Researcher: A helical tyrosine, touched by all three heavy-chain loops, marks this site on a PadR family transcriptional regulator from Deinococcus.

The target sequence is: MPVLGAQFHILFSLLDGEKHGYAIMKAVQEDTRGRLKLGPATLYTNLKKMLAQGLIAETEKEEQSERRRYYQLSDQGRTLVEDELQQLEATLNLARQRRITGA

The starting antibody Fv is: VH: EVQLQQSGVELVRAGSSVKMSCKASGYTSTDYLMNWVKQRPGQGLEWIGYNIPGIDQIAYNEKFKGKTTLTVDKSSSTAYMQLRSLTSEDSAVYFCARSGLGVGRFAAHYWGQGTTLTVSS VL: DIQMTQIPSSLSASLGDRVSISCRASQDVNNFLNWYQQKPDGTIKLLIYFADKLASGVPSRFSGSGSGTDYSLTISNLEQEDIATYFCQQFNSNPWTFGGGTKLEIK

Predicted starting complex, target first:
């Protein structure tokens, strides 16, 4: 089970562009190497929360006579993910230093 | 427009297994969620599970997890459900039902005609 | 498991009537709720998704409402073709569950 939860992985999956819900589920599963498999309700619960928090935005597009919802990072959402990635990098560097100095 | 064609009536003996099919036609999108649903005579509908072929995600109702196996052949757009260790309680009409493009807000927009399974002793 | 209770289990109404079918969940289902129609010949179609969204091709005399644990399907101006059994279905939690159904007849 990954320590980072669904919100992080959904936001991370949107760094390279907008995605509809199915594409988000696919990206999260691939990015976590299958360790996190989002179901439909879990996906929508997290999307609704992040929409309310202003971290993502949605649009609708007509495709093949159906309307599809796409999600993309807001500026705030992008900053949040990028700040978290910087923190993870700093933590990883500390872990490497502690292993070297602890040996 | 998606149409789902299910395999025909099955009459099988208790203790055996059966594998039924659900073939999609009309368009070739691989972004879908395929449900399987059981309906016994005089009873309501019971969700068995779903398969999302494009990401190899399968979810089962725990009640059916030892009883069923859901698979898909992407090249023929055909979903399969295998039922094992059959008993009279498995006699029912079984439906496949799928979402529209993408997850489609998780609703089953397209339904097959149903496959009737009769399990004899 | 989330139990879905439909009331009434059957009802009889006249052409042109307005009827409502209740669906109560044992827990909050967060509008992750669909309504399906099963015709007498056994065919099933989606009417309403996400509690209140009308599916493509469904007449506007069908509407859905509710939130939390309490949901309803309303059919206005009943027509002969509305003879069917109606099911609600939640997809908030695995296992996804259906209500027991409401059989509608036109007298």
């Amino acid at each position: 089970m990954p320590v980072l939860g669904a919100q992080f992985h959904i936001l991370f999956s949107l760094l390279d562009g907008e995605k509809h819900g199915y594409a988000i589920m696919k990206a999260v599963q691939e990015d976590t190497r299958g360790r996190l498999k989002l179901g439909p309700a879990t996906l929508y619960t997290n999307l609704k929360k992040m929409l309310a928090q202003g971290l993502i935005a949605e649009t609708e597009k007509e495709e093949q006579s159906e309307r599809r919802r796409y999600y993309q990072l807001s500026d705030q959402g992008r900053t949040l993910v990028e700040d978290e990635l910087q923190q993870l990098e700093a933590t990883l560097n500390l872990a490497r230093q502690r292993r070297i100095t602890g040996a | 427009e998606v149409q789902l064609q299910q395999s025909g009536v099955e009459l099988v003996r208790a203790g055996s297994s059966v594998k039924m099919s659900c073939k999609a036609s009309g368009y070739t999108s691989t972004d879908y969620l395929m449900n399987w649903v059981k309906q016994r005579p005089g009873q309501g509908l019971e969700w068995i599970g779903y398969n999302i072929p494009g990401i190899d995600q399968i979810a089962y109702n725990e009640k059916f997890k030892g009883k069923t196996t859901l698979t898909v052949d992407k090249s023929s757009s055909t979903a399969y459900m295998q039922l094992r260790s059959l008993t009279s309680e498995d006699s029912a009409v079984y439906f496949c039902a799928r979402s529209g493009l993408g997850v489609g807000r998780f609703a089953a927009h397209y339904w097959g005609q149903g496959t009737t399974l009769t399990v004899s002793s | 498991d989330i139990q879905m209770t439909q009331i009434p289990s059957s009802l009889s109404a006249s052409l042109g009537d307005r009827v409502s079918i209740s669906c109560r969940a044992s827990q909050d289902v967060n509008n992750f709720l669909n309504w399906y129609q099963q015709k007498p010949d056994g065919t099933i179609k989606l009417l309403i998704y996400f509690a209140d969204k009308l599916a493509s091709g469904v007449p506007s005399r069908f509407s859905g409402s509710g939130s939390g644990t309490d949901y309803s399907l309303t059919i206005s101006n009943l027509e002969q073709e509305d003879i069917a059994t109606y099911f609600c279905q939640q997809f908030n939690s695995n296992p996804w569950t259906f209500g027991g159904g409401t059989k509608l007849e036109i007298k």

Modeller: All structures and binding effects here are computed rather than measured, and may be mistaken. HC and LC mark the binder's heavy and light chains, each numbered sequentially; unmarked residues are the target's. That tyrosine is Y22, and it meets HC D31, HC I52 and HC V103.

Researcher: Consider HC R105I/H109I. Does it raise, lower, or preserve binding?

Modeller: It is predicted to preserve it, so the start remains the running best. HC R105 forms a salt bridge with E60 but sits near positive R69. Isoleucine trades both for packing on Y22, while HC V103 loses Y22 and HC L101 loses Q64, so the effects may cancel. HC 109 makes no lasting contact either way.

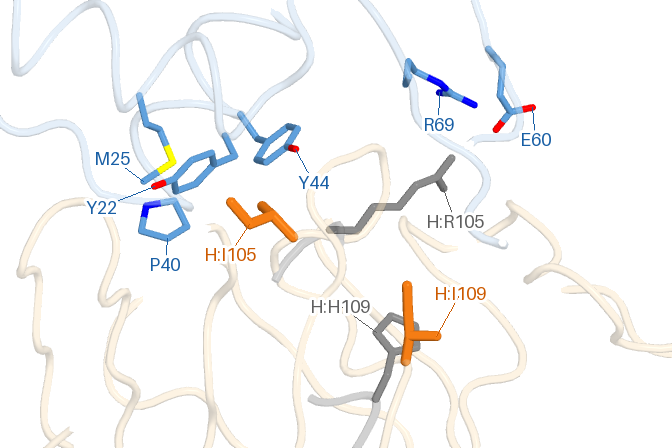
HC R105I/H109I near Y22, E60 and R69, with old side chains gray, new ones orange and target residues blue. Dashes in these pictures mark polar contacts in a single prediction; the description keeps to bonds found in a majority of the models.

Researcher: Which way does HC P53R/G54A shift affinity?

Modeller: Downward, by prediction. HC P53 has no stable contact and HC G54 only grazes K26, yet the variant cannot be placed reliably. Proline and glycine may be maintaining the shape of CDR-H2.

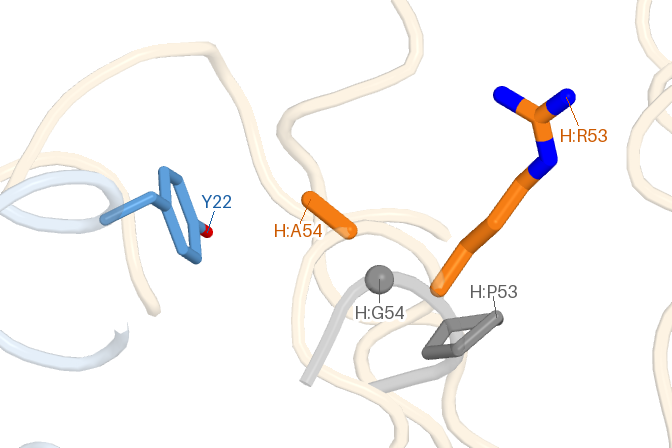
HC P53R/G54A beside Y22.

Researcher: Verdict on HC G54D/Q57D?

Modeller: Strongly detrimental to predicted binding. HC Q57 hydrogen-bonds to the L38 backbone, and aspartate is shorter and cannot donate such a bond. Replacing the glycine near K26 might also strain the loop, but no dependable structure separates these possibilities.

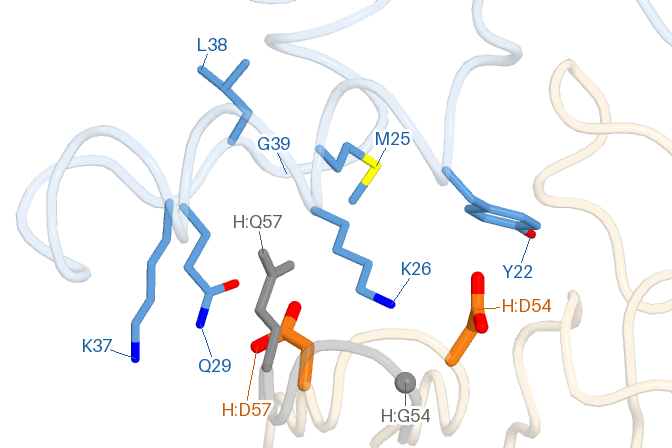
HC G54D/Q57D with K26, Q29 and L38.

Researcher: Is HC Y32E/F106A worth it?

Modeller: Probably not; binding is predicted to fall. HC F106 rests against P40 and Y44, while HC Y32 brushes Y22. The new arrangement is uncertain. Alanine presumably leaves that nonpolar patch uncovered, though the glutamate may also contribute.

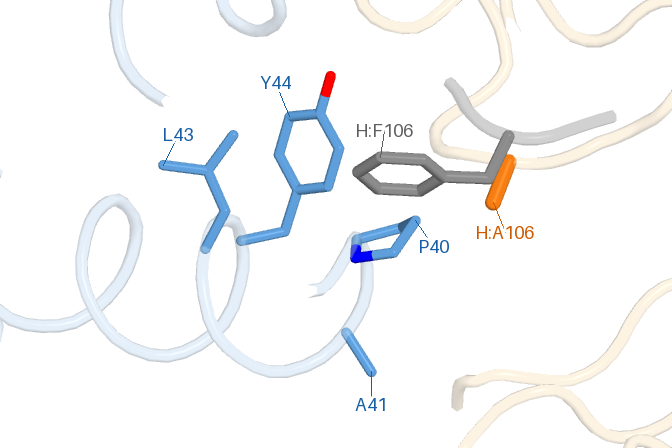
HC F106A facing P40, L43 and Y44.

Researcher: Is binding lost with HC G54L?

Modeller: No, it's expected to hold steady. Where glycine skims K26, leucine lies against Y22 and K26, and HC D31 gains packing and a hydrogen bond with H20. There is room for a side chain, but the added contacts bring no clear benefit. The start is still the running best.

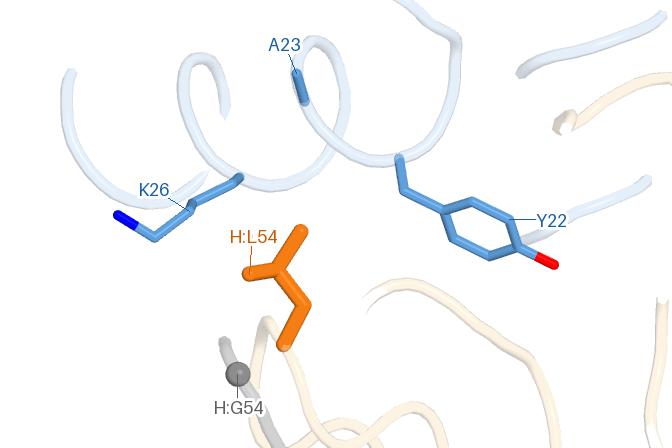
HC G54L alongside Y22, A23 and K26.

Researcher: Is HC I55V/V103D likely to make the binder stickier?

Modeller: Yes, it is modelled as stickier and becomes the running best. HC V55 keeps isoleucine's packing on M25 and K26 and its backbone hydrogen bond to Q29. HC 103 leaves G21, Y22 and M25 to sit loosely by R67 and R69, whose charge suits aspartate. HC F106 gains Y22, M25 and L43, perhaps using the vacated space. Neither substitution can be credited alone.

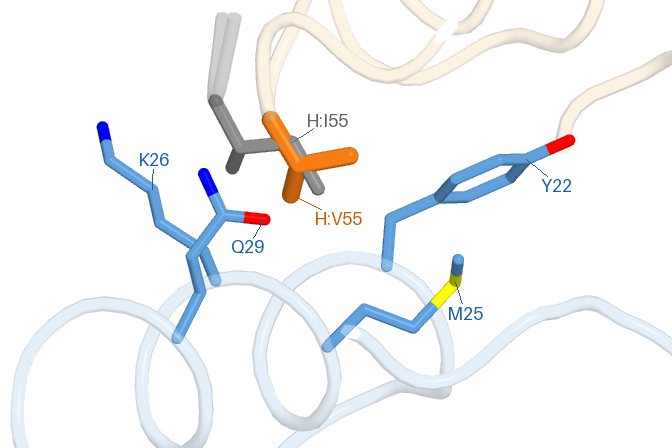
HC I55V against M25, K26 and Q29.

Researcher: Consider HC Y50R with LC F32Q. Does binding rise, fall, or hold?

Modeller: It falls sharply in the prediction, with no trustworthy bound structure. HC Y50 covers P40, and LC F32 covers A41, Y44 and T45. Flexible polar side chains are probably poor replacements for rings on this largely nonpolar surface.

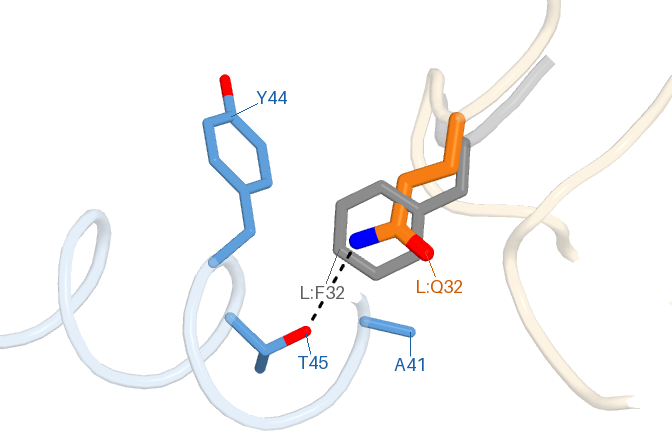
LC F32Q near A41, Y44 and T45.

Researcher: Predict the direction for HC L33F with LC F32D.

Modeller: Downward; computed affinity drops. LC D32 gains a salt bridge with K48 but gives up the ring's packing. HC L33's backbone hydrogen bond to Y22 becomes a glancing contact from phenylalanine. HC L101 and HC Y110 also lose their hydrogen bonds to E66, and HC F106 loses L43. The charge pair apparently cannot repay those losses.

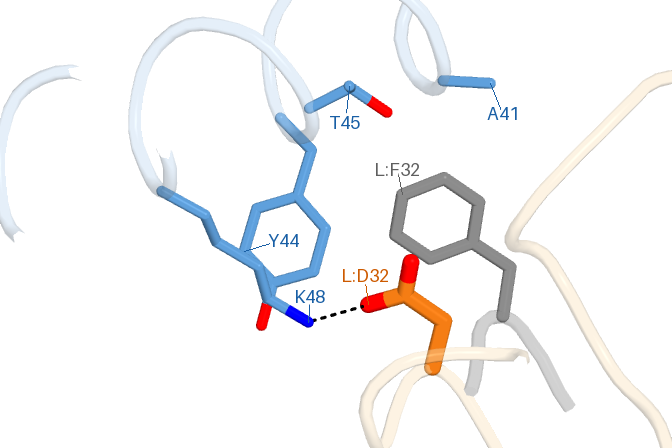
LC F32D with Y44, T45 and K48.

Researcher: Verdict on HC V55W?

Modeller: Predicted to be highly detrimental. Valine fits against M25 and K26 with its backbone bonded to Q29, whereas the tryptophan variant has no convincing placement. Since isoleucine also fits, excess bulk is the likely cause.

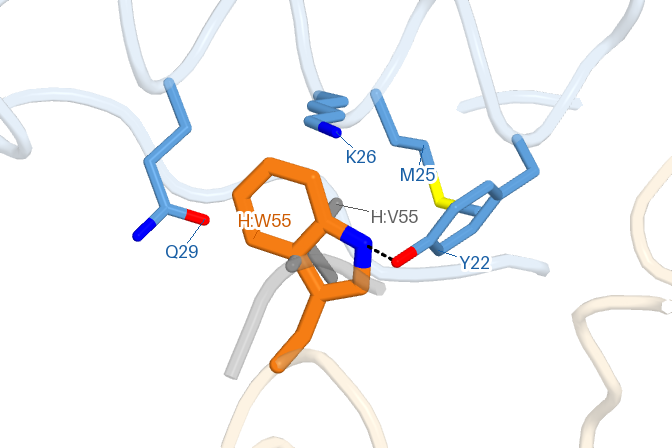
HC V55W beside M25, K26 and Q29.

Researcher: What about HC G54F? Worth it?

Modeller: Probably, yes. A gain in binding is predicted, and it joins the running best. Glycine hardly reaches K26, while the ring spreads over Y22, A23 and K26, and HC D31 picks up H20. A broad, flat side chain may cover this helix surface better than leucine, though the surrounding design also differs between those rounds.

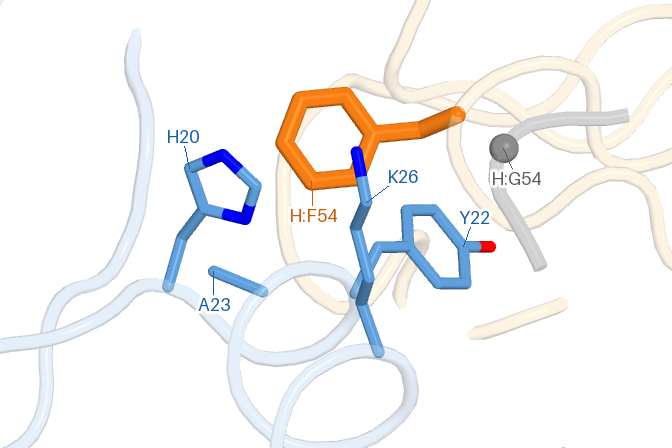
HC G54F among H20, Y22, A23 and K26.

Researcher: Is binding lost with HC Y27R/R105I?

Modeller: No, a gain is predicted, and both carry forward. HC R27 firms up tyrosine's faint contact with Q64, despite nearby R68. In this background HC R105 lacks its E60 bridge but still sits by R69. Isoleucine removes that repulsion and nestles against G21, Y22 and Y44, with backbone hydrogen bonds to both tyrosines. HC G102 also gains a backbone-to-backbone bond with R67. Having no bridge to lose may explain the contrast with the first round, but the partner substitution differs too.

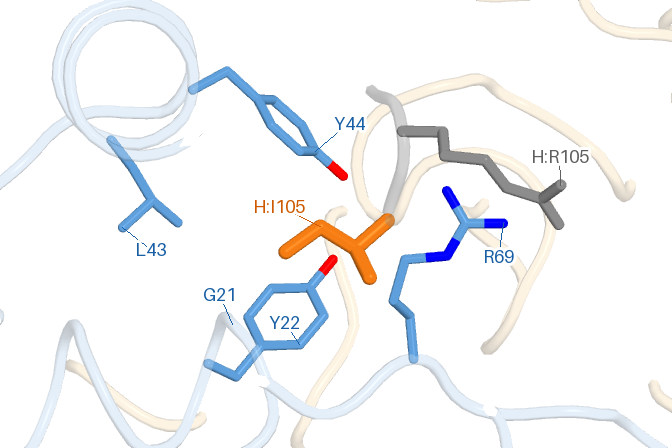
HC R105I with G21, Y22, Y44 and R69.

Researcher: Does HC F54R make the binder stickier?

Modeller: No, predicted binding is about unchanged, so phenylalanine stays. Arginine keeps K26 but loses Y22, while HC D31 loses H20 and HC I105 loses G21. The contacts don't explain why this costs so little.

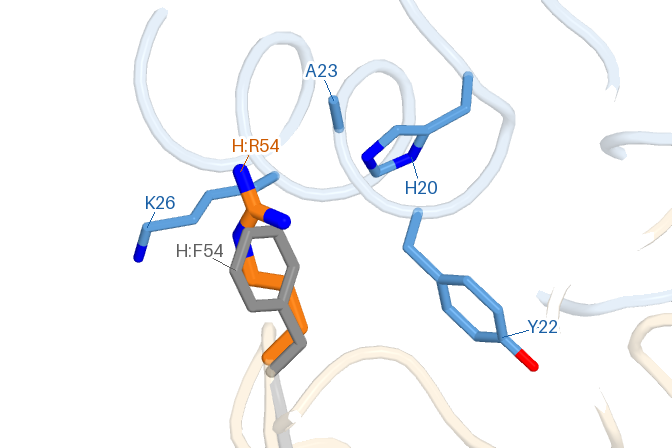
HC F54R near H20, Y22 and K26.

Researcher: Consider LC N30D. Does it raise, lower, or preserve binding?

Modeller: Preserves it, by prediction, and asparagine stays. A marginal contact with K48 becomes a salt bridge, whose attraction may only offset the cost of pulling water away from the charges.

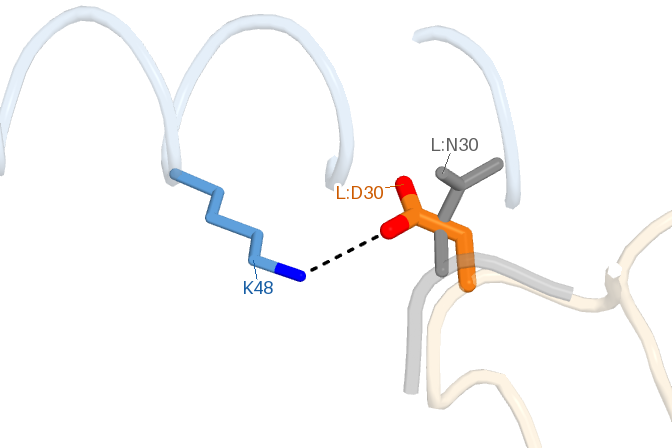
LC N30D beside K48.

Researcher: Which way does HC S99R move affinity?

Modeller: Steeply downward, as modelled. Arginine keeps serine's hydrogen bond to Y22 and adds packing there. However, HC D31 loses H20, Y22 and its R68 salt bridge, while HC Y32 takes up contacts with Y22 and R68. The long, positive side chain seems to disrupt how CDR-H1 sits.

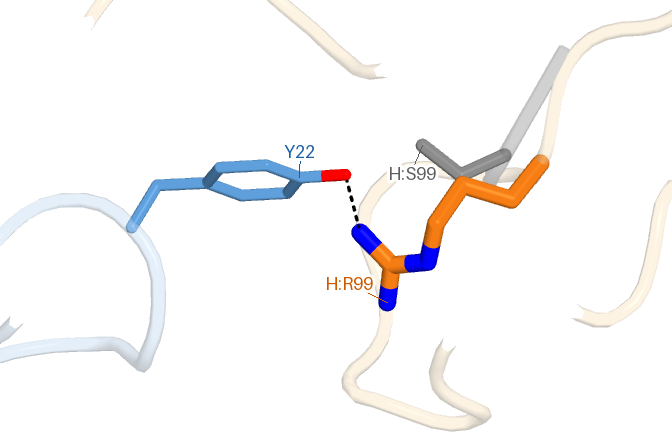
HC S99R next to Y22.

Researcher: Verdict on HC V55F with LC N30M?

Modeller: Severely detrimental to expected binding, with the bound geometry unresolved. LC N30 only skims K48, whereas HC V55 sits against M25 and K26. Given the tryptophan result, crowding at HC 55 is the likelier cause, though methionine may play a part.

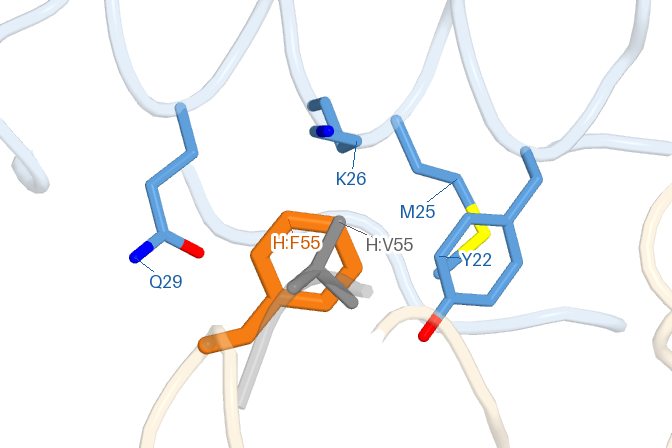
HC V55F facing M25, K26 and Q29.

Researcher: Is LC F91W/N92L worth making?

Modeller: Probably, yes; predicted binding improves, and both are kept. LC F91 scarcely reaches A41, but the larger tryptophan spans P40, A41 and Y44. LC 92 only brushes A41 before and after. That points to the tryptophan, although the pair is not separated.

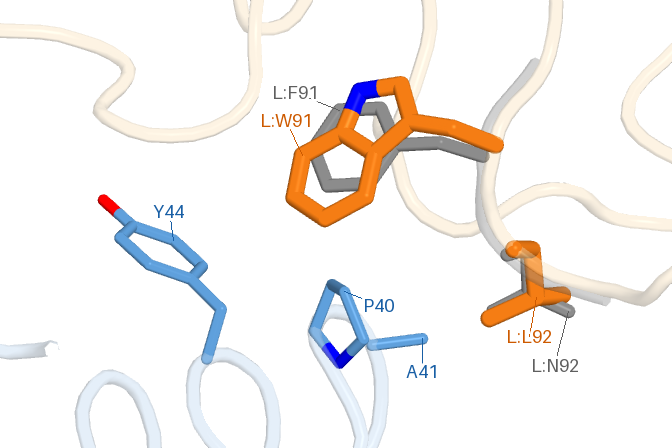
LC F91W/N92L with P40, A41 and Y44.

Researcher: Which design is best overall?

Modeller: The one carrying HC Y27R/G54F/I55V/V103D/R105I and LC F91W/N92L. It is predicted to bind far better than the start, with a confidently modelled interface.

Its sequence is: VH: EVQLQQSGVELVRAGSSVKMSCKASGRTSTDYLMNWVKQRPGQGLEWIGYNIPFVDQIAYNEKFKGKTTLTVDKSSSTAYMQLRSLTSEDSAVYFCARSGLGDGIFAAHYWGQGTTLTVSS VL: DIQMTQIPSSLSASLGDRVSISCRASQDVNNFLNWYQQKPDGTIKLLIYFADKLASGVPSRFSGSGSGTDYSLTISNLEQEDIATYFCQQWLSNPWTFGGGTKLEIK

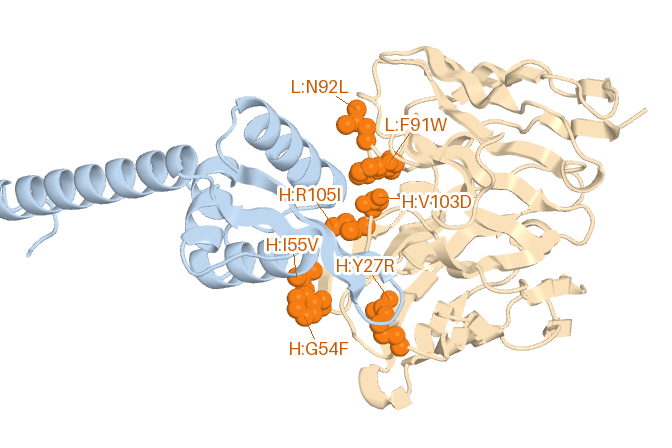
The final complex, with the target pale blue, the binder pale orange and side chains that differ from the start as orange spheres.

Researcher: What does this target want from a binder?

Modeller: The predictions favor nonpolar cover over two helical patches. Around P40, A41 and Y44, that means aromatics: HC Y50, HC F106, LC F32, LC F50, LC W91 and LC W96. Around Y22, it means HC I52, HC I105 and again HC F106, supported by hydrogen bonds from small HC S99 and the HC L33 backbone. HC 54 accepts large side chains, with phenylalanine and arginine faring alike, while neighboring HC 55 needs a compact, branched one.

Polar contacts hold the target's strands: HC D31 pairs with R68, HC D103 pairs with R69 despite nearby E60, HC G102 bonds to R67, and HC L101 and HC Y110 bond to E66.

The predictions argue against rings at HC 55 and arginine at HC 99. From paired substitutions, they also caution against stripping interface aromatics or disturbing HC P53 and HC Q57. A salt bridge to K48 brings no predicted gain by itself.